Substitutions in a minibinder against a RelE/ParE family toxin

The target is a type II toxin-antitoxin system RelE/ParE family toxin from Caulobacterales, or possibly one domain of it.

Target sequence: MRAVEFSEKARRDLSRLQAWLAPMAPAAAERAVQTLIAAARSLADFPERGSHIRANLRELIVPFGSAGYVIHYEVRPRRILIARIYHGLEDR

Starting binder sequence: SFERIFRELASKFDSIRDERKRRLAKKLLKKVFEKIVRELRRGEDEERIYENIRELLARIFKRLEREGASDEEIVNFLMVALFLFRRLVREARR

Predicted starting complex, target first:
Amino acid sequence: MRAVEFSEKARRDLSRLQAWLAPMAPAAAERAVQTLIAAARSLADFPERGSHIRANLRELIVPFGSAGYVIHYEVRPRRILIARIYHGLEDR
Amino acid sequence: SFERIFRELASKFDSIRDERKRRLAKKLLKKVFEKIVRELRRGEDEERIYENIRELLARIFKRLEREGASDEEIVNFLMVALFLFRRLVREARR
Repeated sequence: MRAVEFSEKARRDLSRLQAWLAPMAPAAAERAVQTLIAAARSLADFPERGSHIRANLRELIVPFGSAGYVIHYEVRPRRILIARIYHGLEDR
Repeated sequence: SFERIFRELASKFDSIRDERKRRLAKKLLKKVFEKIVRELRRGEDEERIYENIRELLARIFKRLEREGASDEEIVNFLMVALFLFRRLVREARR
């Protein structure tokens, strides 16, 4: 089973999301972050859940309300690398 | 233009099925838009505007909570507001 690793950019993406949301809506921020982490961890078991977009890069749509989030990730022989995390309304 | 950016971001609420909630979200986003534009026109710096809109958004959050908005609805509004801010600042720099 592959390990799930967050890139430095993906960790910063999560931090910025939490920094924006948590002061105003801490419970909602926690739910959003937990939903994203759970979705990322599922890729260890289901690495092809997301759609291929180019080269080794795949895109998983994560439902959360009407807009949701987008995880960009790579499937490697022994790991899933979470490359970026976007809100569904971001240009990516 | 600032108005085109506002219309684009406000249209992200068109998927809200409840007409009353949809109108409220657009009205509240208009308030955020007007505040950002006023502060940009005064020459306020980006970091100060960021802080000021967070204060407004904290009050808006309380209004949305009173209206029964779910966590997901609240997050969506706050993220649209963040992207509106970013887009308007970028536009003002041009």

All structures and binding outcomes described here come from a structure prediction model, and none has been measured experimentally.

1. The binder substitution N76D raises predicted affinity over the starting design. On helix 4, the asparagine only grazes target S66, A67 and H87, whereas the aspartate lies against target G65 and S66 and hydrogen bonds to both the backbone and side chain of S66. A carboxylate probably makes a better acceptor for the donors on this loop. Although binder V80 loses contact with target L89, the variant becomes the parent, the design on which further substitutions are made.

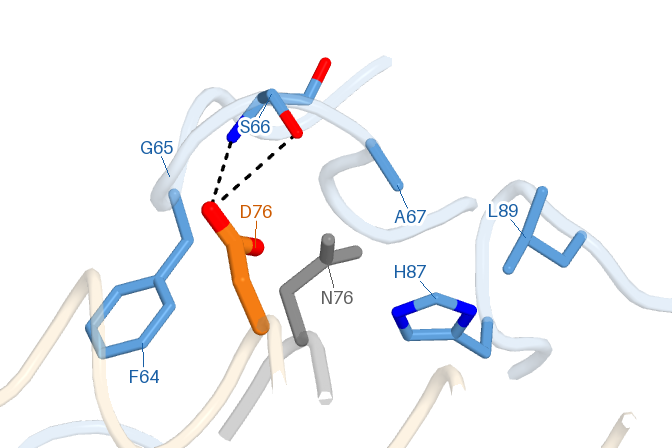
N76D beside target G65, S66 and A67, with the old side chain in gray, the new one in orange and target residues in blue. These views use one predicted model apiece and draw its polar contacts as dashes; the discussion ignores those that don't recur across predictions.

2. With F83Q, computed binding goes down. The phenylalanine on helix 4 rests against target H87, L89 and E90. Glutamine keeps the latter two and hydrogen bonds to the L89 backbone, but loses H87. Binder R86 also gains a salt bridge to target E90, so the aromatic ring appears to be worth more than these polar additions.

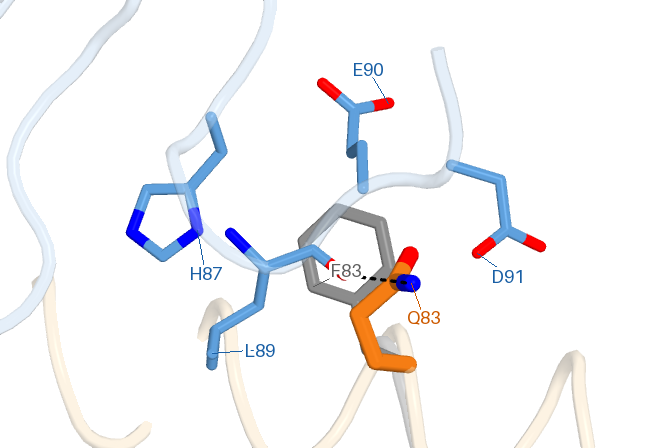
F83Q with target H87, L89, E90 and D91.

3. L9K/F61Y/F83N ranks far lower than the parent. K9 on helix 1 forms a salt bridge with target D91, and Y61 on helix 3 retains contact with target M24 and A25. N83 hydrogen bonds to the backbone of target L89 and D91 but gives up H87. Losing the ring at 83 plausibly contributes again, though the size of the drop cannot be assigned to any one substitution.

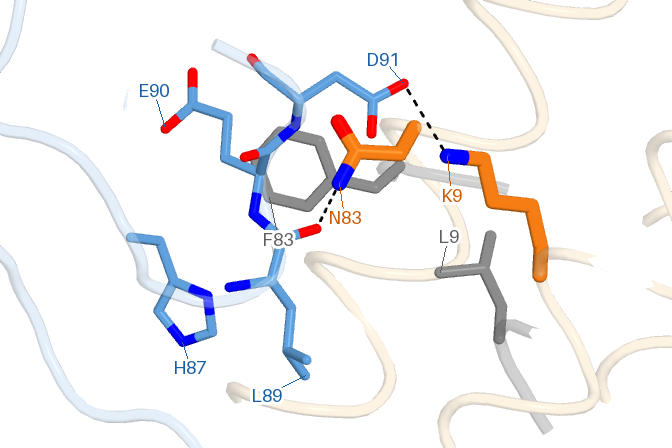
F83N and L9K near target H87, L89, E90 and D91.

4. Predicted affinity falls with E72Q/L82Y. Both positions lie on helix 4: Q72 still touches target F64 and adds G65, while Y82 meets target W20 as the leucine did. The contacts do not explain the decline. Removing a negative charge near target R31 is one possible cause, and placing a bulkier side chain beside the tryptophan is another.

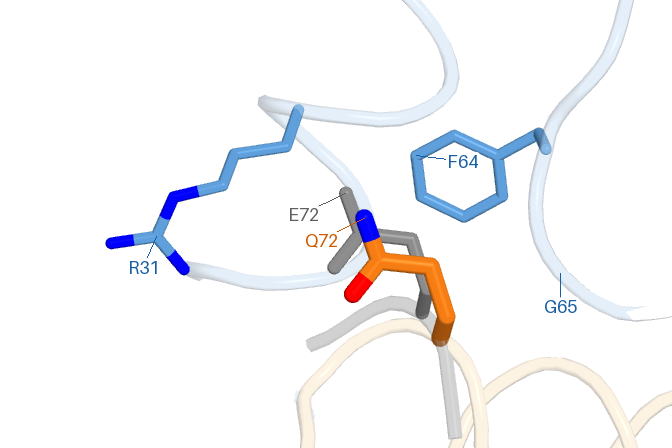
E72Q with target R31, F64 and G65.

5. For Y50S/L57I/D76A, computed binding goes down sharply. Alanine at 76 cannot make the aspartate's hydrogen bonds to target S66. On helix 3, S50 loses the tyrosine's contact with target W20, and binder R54 also leaves that ring, although I57 stays against target W20 and M24. Weakening two separate parts of the interface together may account for the large effect.

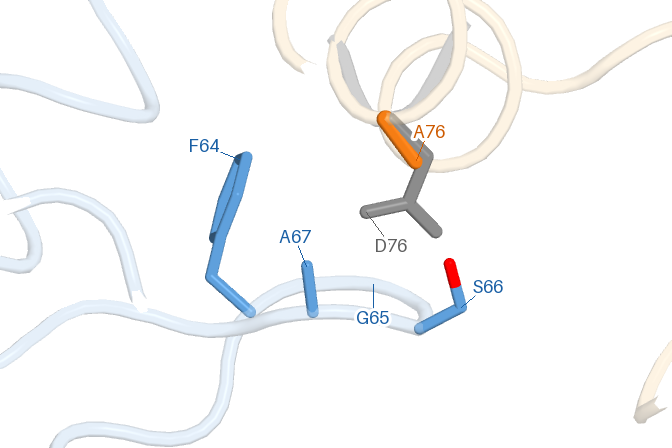
D76A beside target F64, G65, S66 and A67.

6. The E39D/F83M variant ranks lower. Position 39, on helix 2, has no lasting contact with the target in either form. M83 retains target E90 but loses H87 and L89, and binder M79 separates from target L21. The methionine at 83 is the likelier cause, which suggests that a flexible hydrophobic chain is a poor replacement for the flat ring.

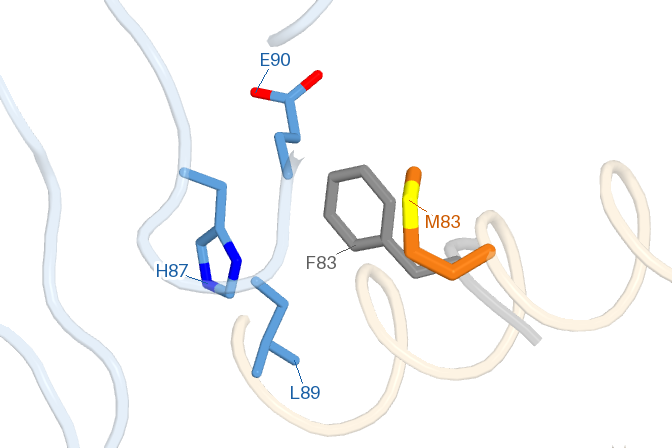
F83M with target H87, L89 and E90.

7. Predicted affinity rises with K12P/R54K/L57G. P12 on helix 1 touches target L89, as the lysine did. On helix 3, G57 gives up most of the leucine's contact with target W20 and M24, but K54 now reaches M24 as well as W20, and binder A58 also meets M24. Removing bulk may let this helix settle differently against the target, although no substitution is tested alone. All three pass into the new parent.

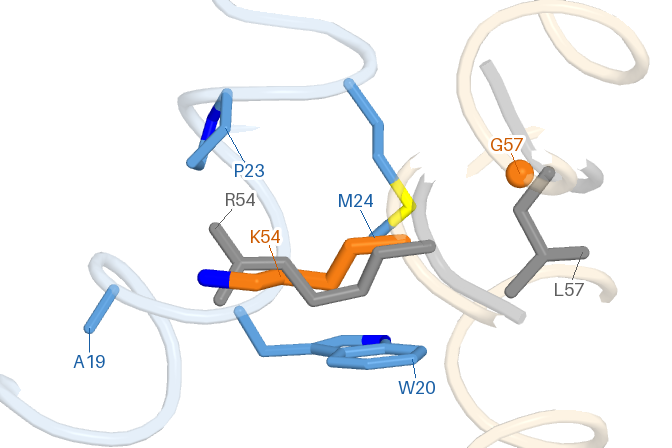
R54K and L57G near target W20, P23 and M24.

8. F61L/L78I/L82Y brings a large fall in predicted affinity. L61 keeps target M24 but loses A25, and binder A58 also parts from M24. On helix 4, I78 remains among target W20, L21 and M24, yet the hydrogen bond from its backbone to W20 disappears, while Y82 still touches that ring. The β-branched isoleucine or the larger tyrosine may disturb the fit around the tryptophan.

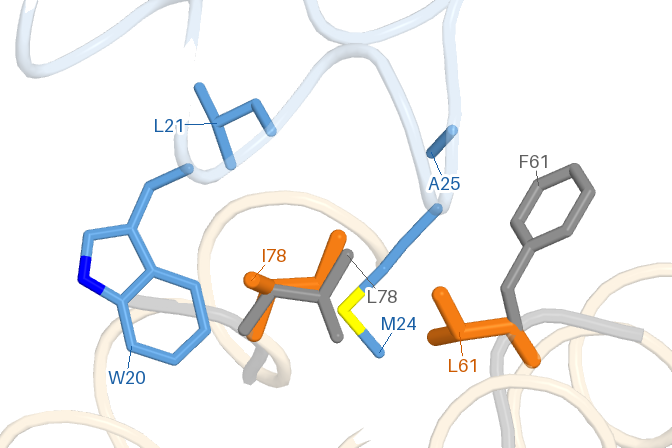
L78I and F61L with target W20, L21, M24 and A25.

9. Computed binding goes down for F13L/F83Q. Neither residue at position 13, on helix 1, engages the target steadily, and Q83 again loses target H87. New contacts elsewhere, including binder L9 with target L89 and binder M79 with target Y69, do not make up the difference. The result agrees with that of F83Q alone.

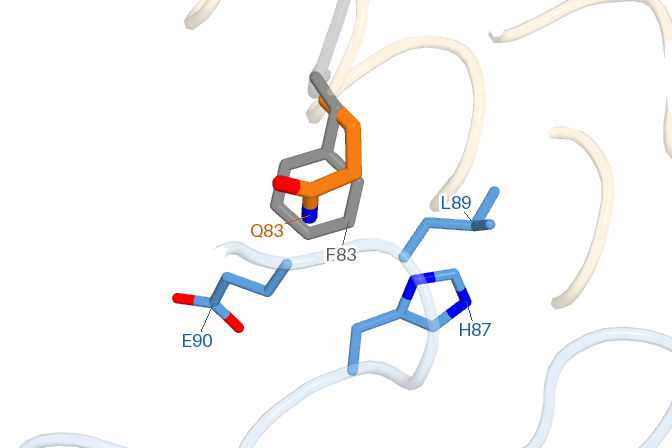
F83Q beside target H87, L89 and E90.

10. F61A/F85M ranks higher and becomes the parent. Alanine only brushes target M24 and A25, where the phenylalanine sat firmly, and binder V75 loses target A32. Position 85, on helix 4, has no stable target contact before or after. The contacts therefore leave the gain unexplained. Removing these rings might improve how the binder's own helices fit together, but neither substitution can be credited separately.

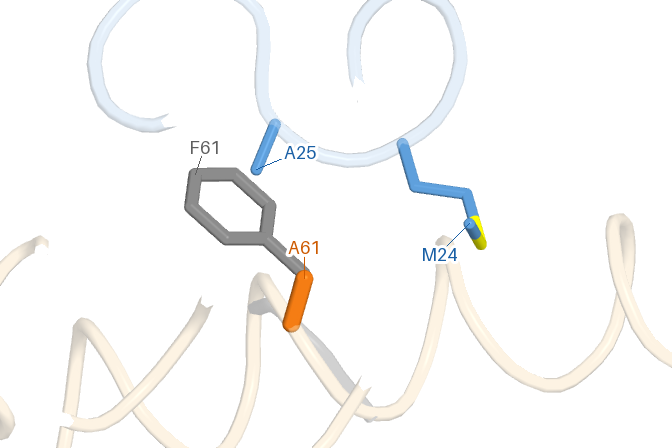
F61A with target M24 and A25.

11. With A61I/D76N, predicted affinity falls. I61 makes only glancing contact with target M24 and A25, much like the alanine. Restoring asparagine at 76 removes the hydrogen bonds to target S66 and the close fit against G65. This reverses variant 1 and supports the inference that the loop prefers a carboxylate to an amide of similar size.

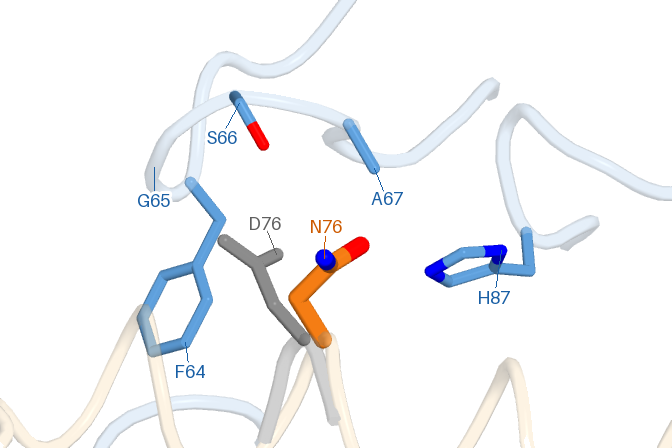
D76N near target G65, S66, A67 and H87.

12. A61T/E72K/F83M ranks below the parent. Binder E72 forms a salt bridge with target R31 in the parent, and lysine breaks it, bringing a like charge near the arginine and also losing target G65. T61 touches target A25, while M83 this time keeps target H87, L89 and E90. Charge reversal is a reasonable explanation, though the other substitutions may contribute.

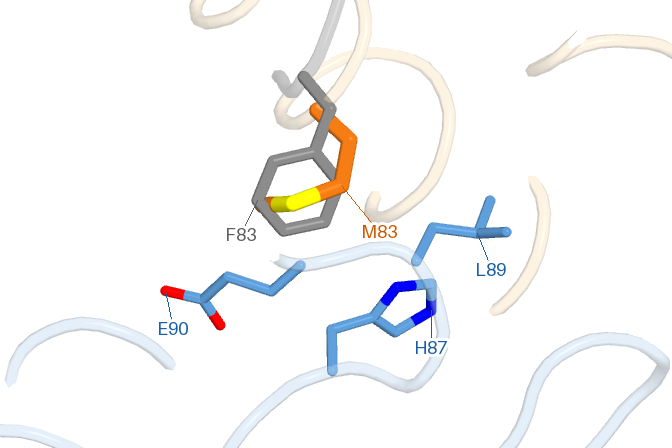
F83M beside target H87, L89 and E90.

13. Predicted affinity falls for F83Q/V89I. Binder position 89, on helix 4, makes no sustained target contact as valine or isoleucine. Q83 keeps only target E90, losing both H87 and L89. Binder M85 reaches target W20 and binder R86 pairs with target E90, but, as in variant 2, gains elsewhere seem unable to replace the ring.

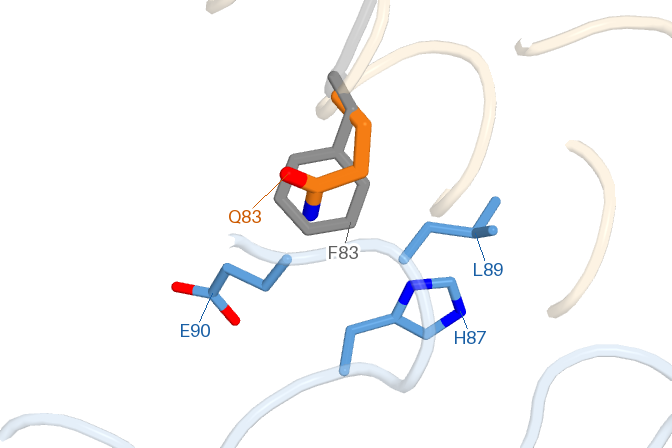
F83Q near target H87, L89 and E90.

14. D76S/M79A sends computed binding steeply down. S76 preserves a hydrogen bond to the backbone of target S66 but not to its side chain. M79, on helix 4, reaches target L17, L21 and H87, whereas alanine touches only H87. The short side chain probably leaves a hydrophobic recess unfilled, compounding the weaker hold on the loop.

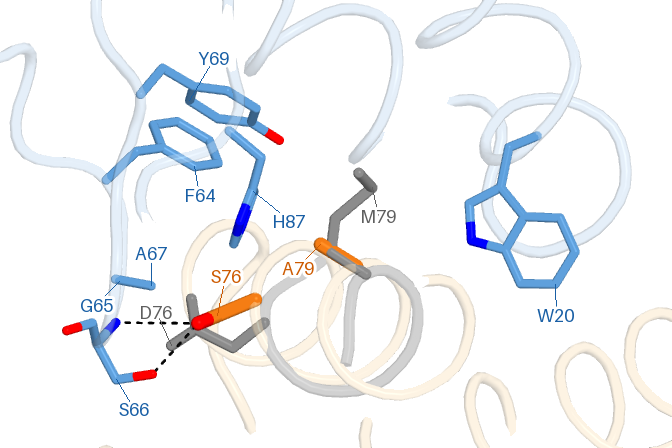
D76S and M79A with target W20, F64, S66, Y69 and H87.

15. The A61M/F83L variant ranks lower. M61 restores fuller contact with target M24 and A25, but binder A58 loses M24. L83 stays against target L89 and E90 without reaching H87. Hydrophobicity alone again seems insufficient at 83, although renewed bulk at 61 could also carry a cost.

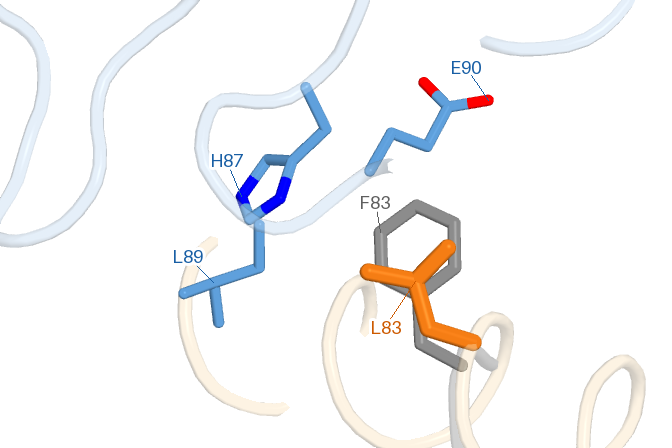
F83L with target H87, L89 and E90.

16. Computed binding goes down with E72S/D76H/F83H. S72 retains target F64 but loses the salt bridge to R31. H76 lies against target A67 and makes no hydrogen bonds to S66, while H83, although aromatic, is smaller and more polar than phenylalanine and misses target H87. Each substitution removes an interaction, so their effects cannot be separated.

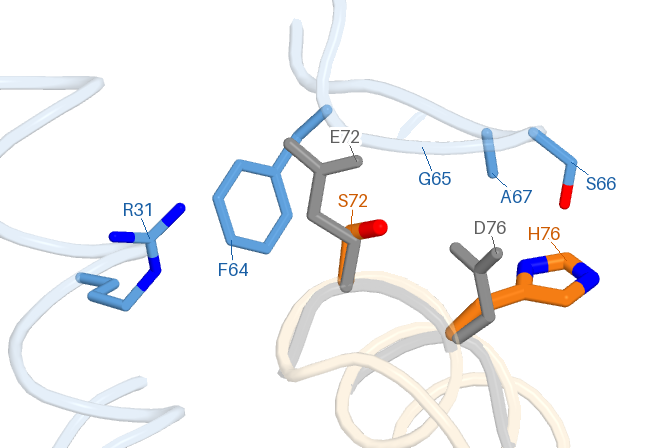
D76H and E72S near target R31, F64, S66 and A67.

17. M79K/R86Y ranks far below the parent. K79 keeps target H87 but loses L17 and L21, just as alanine did, and Y86 on helix 4 gives up the arginine's marginal contact with target E90. Lysine has the length to replace methionine, but its charge is probably costly in this leucine-lined site.

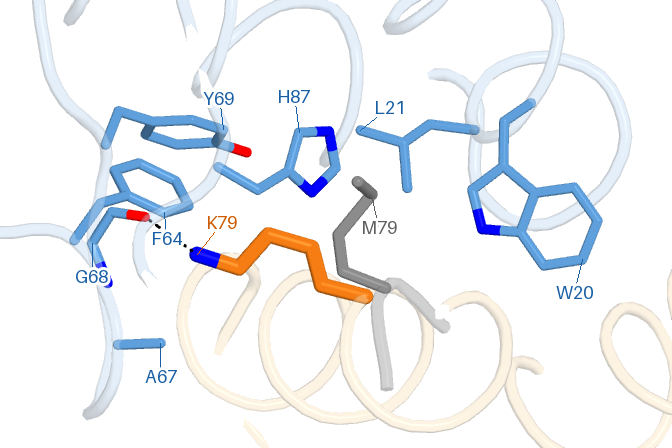
M79K among target W20, L21, F64, Y69 and H87.

18. With R48E/Y50R/A58K, predicted affinity is essentially unchanged, and the parent is retained. All three positions lie on helix 3. Residue 48 has no steady target contact in either form, R50 touches target W20 as the tyrosine did, and K58 maintains contact with target M24. The long aliphatic portions of arginine and lysine may supply enough surface to preserve the fit.

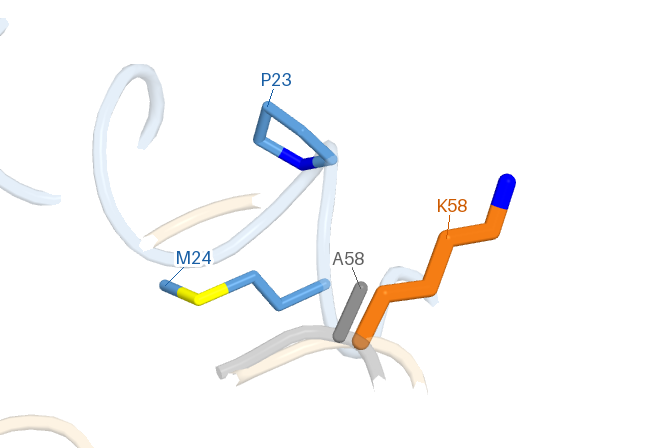
A58K beside target P23 and M24.

The best design overall is variant 10, which carries K12P/R54K/L57G/F61A/N76D/F85M. It ranks far higher than the starting design, and its interface is predicted with confidence.

Final binder sequence: SFERIFRELASPFDSIRDERKRRLAKKLLKKVFEKIVRELRRGEDEERIYENIKELGARIAKRLEREGASDEEIVDFLMVALFLMRRLVREARR

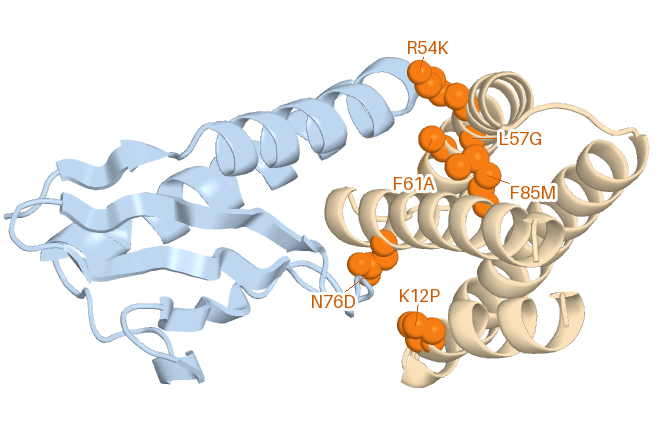
The final complex, with the target in pale blue, the binder in pale orange and side chains that differ from the start as orange spheres.

The predictions favor an interface carried mainly by binder helix 4. The clearest preferences, each supported by a single substitution, are aspartate at 76, to hydrogen bond with target S66, and phenylalanine at 83, to span target H87, L89 and E90. Combined substitutions also point to methionine at 79 against target L17 and L21, glutamate at 72 near target R31, and leucines at 78 and 82 around target W20. Binder D71, which pairs with target R31, and binder V75, which meets target L21, A28 and F64, complete this face but are never varied.

Binder helix 3 covers target W20, P23 and M24 through Y50, K54 and A58, and appears to tolerate long basic side chains at 50 and 58. Small residues at 57 and 61 accompany higher predicted affinity, though only alongside other substitutions.

The predictions disfavor variants that replace the ring at binder position 83, remove the negative charge at 72 or 76, shorten or charge the side chain at 79, or introduce isoleucine at 78 or tyrosine at 82. Extra hydrogen bonds and salt bridges around target L89, E90 and D91 do not recover the computed binding lost in variants that lack binder F83.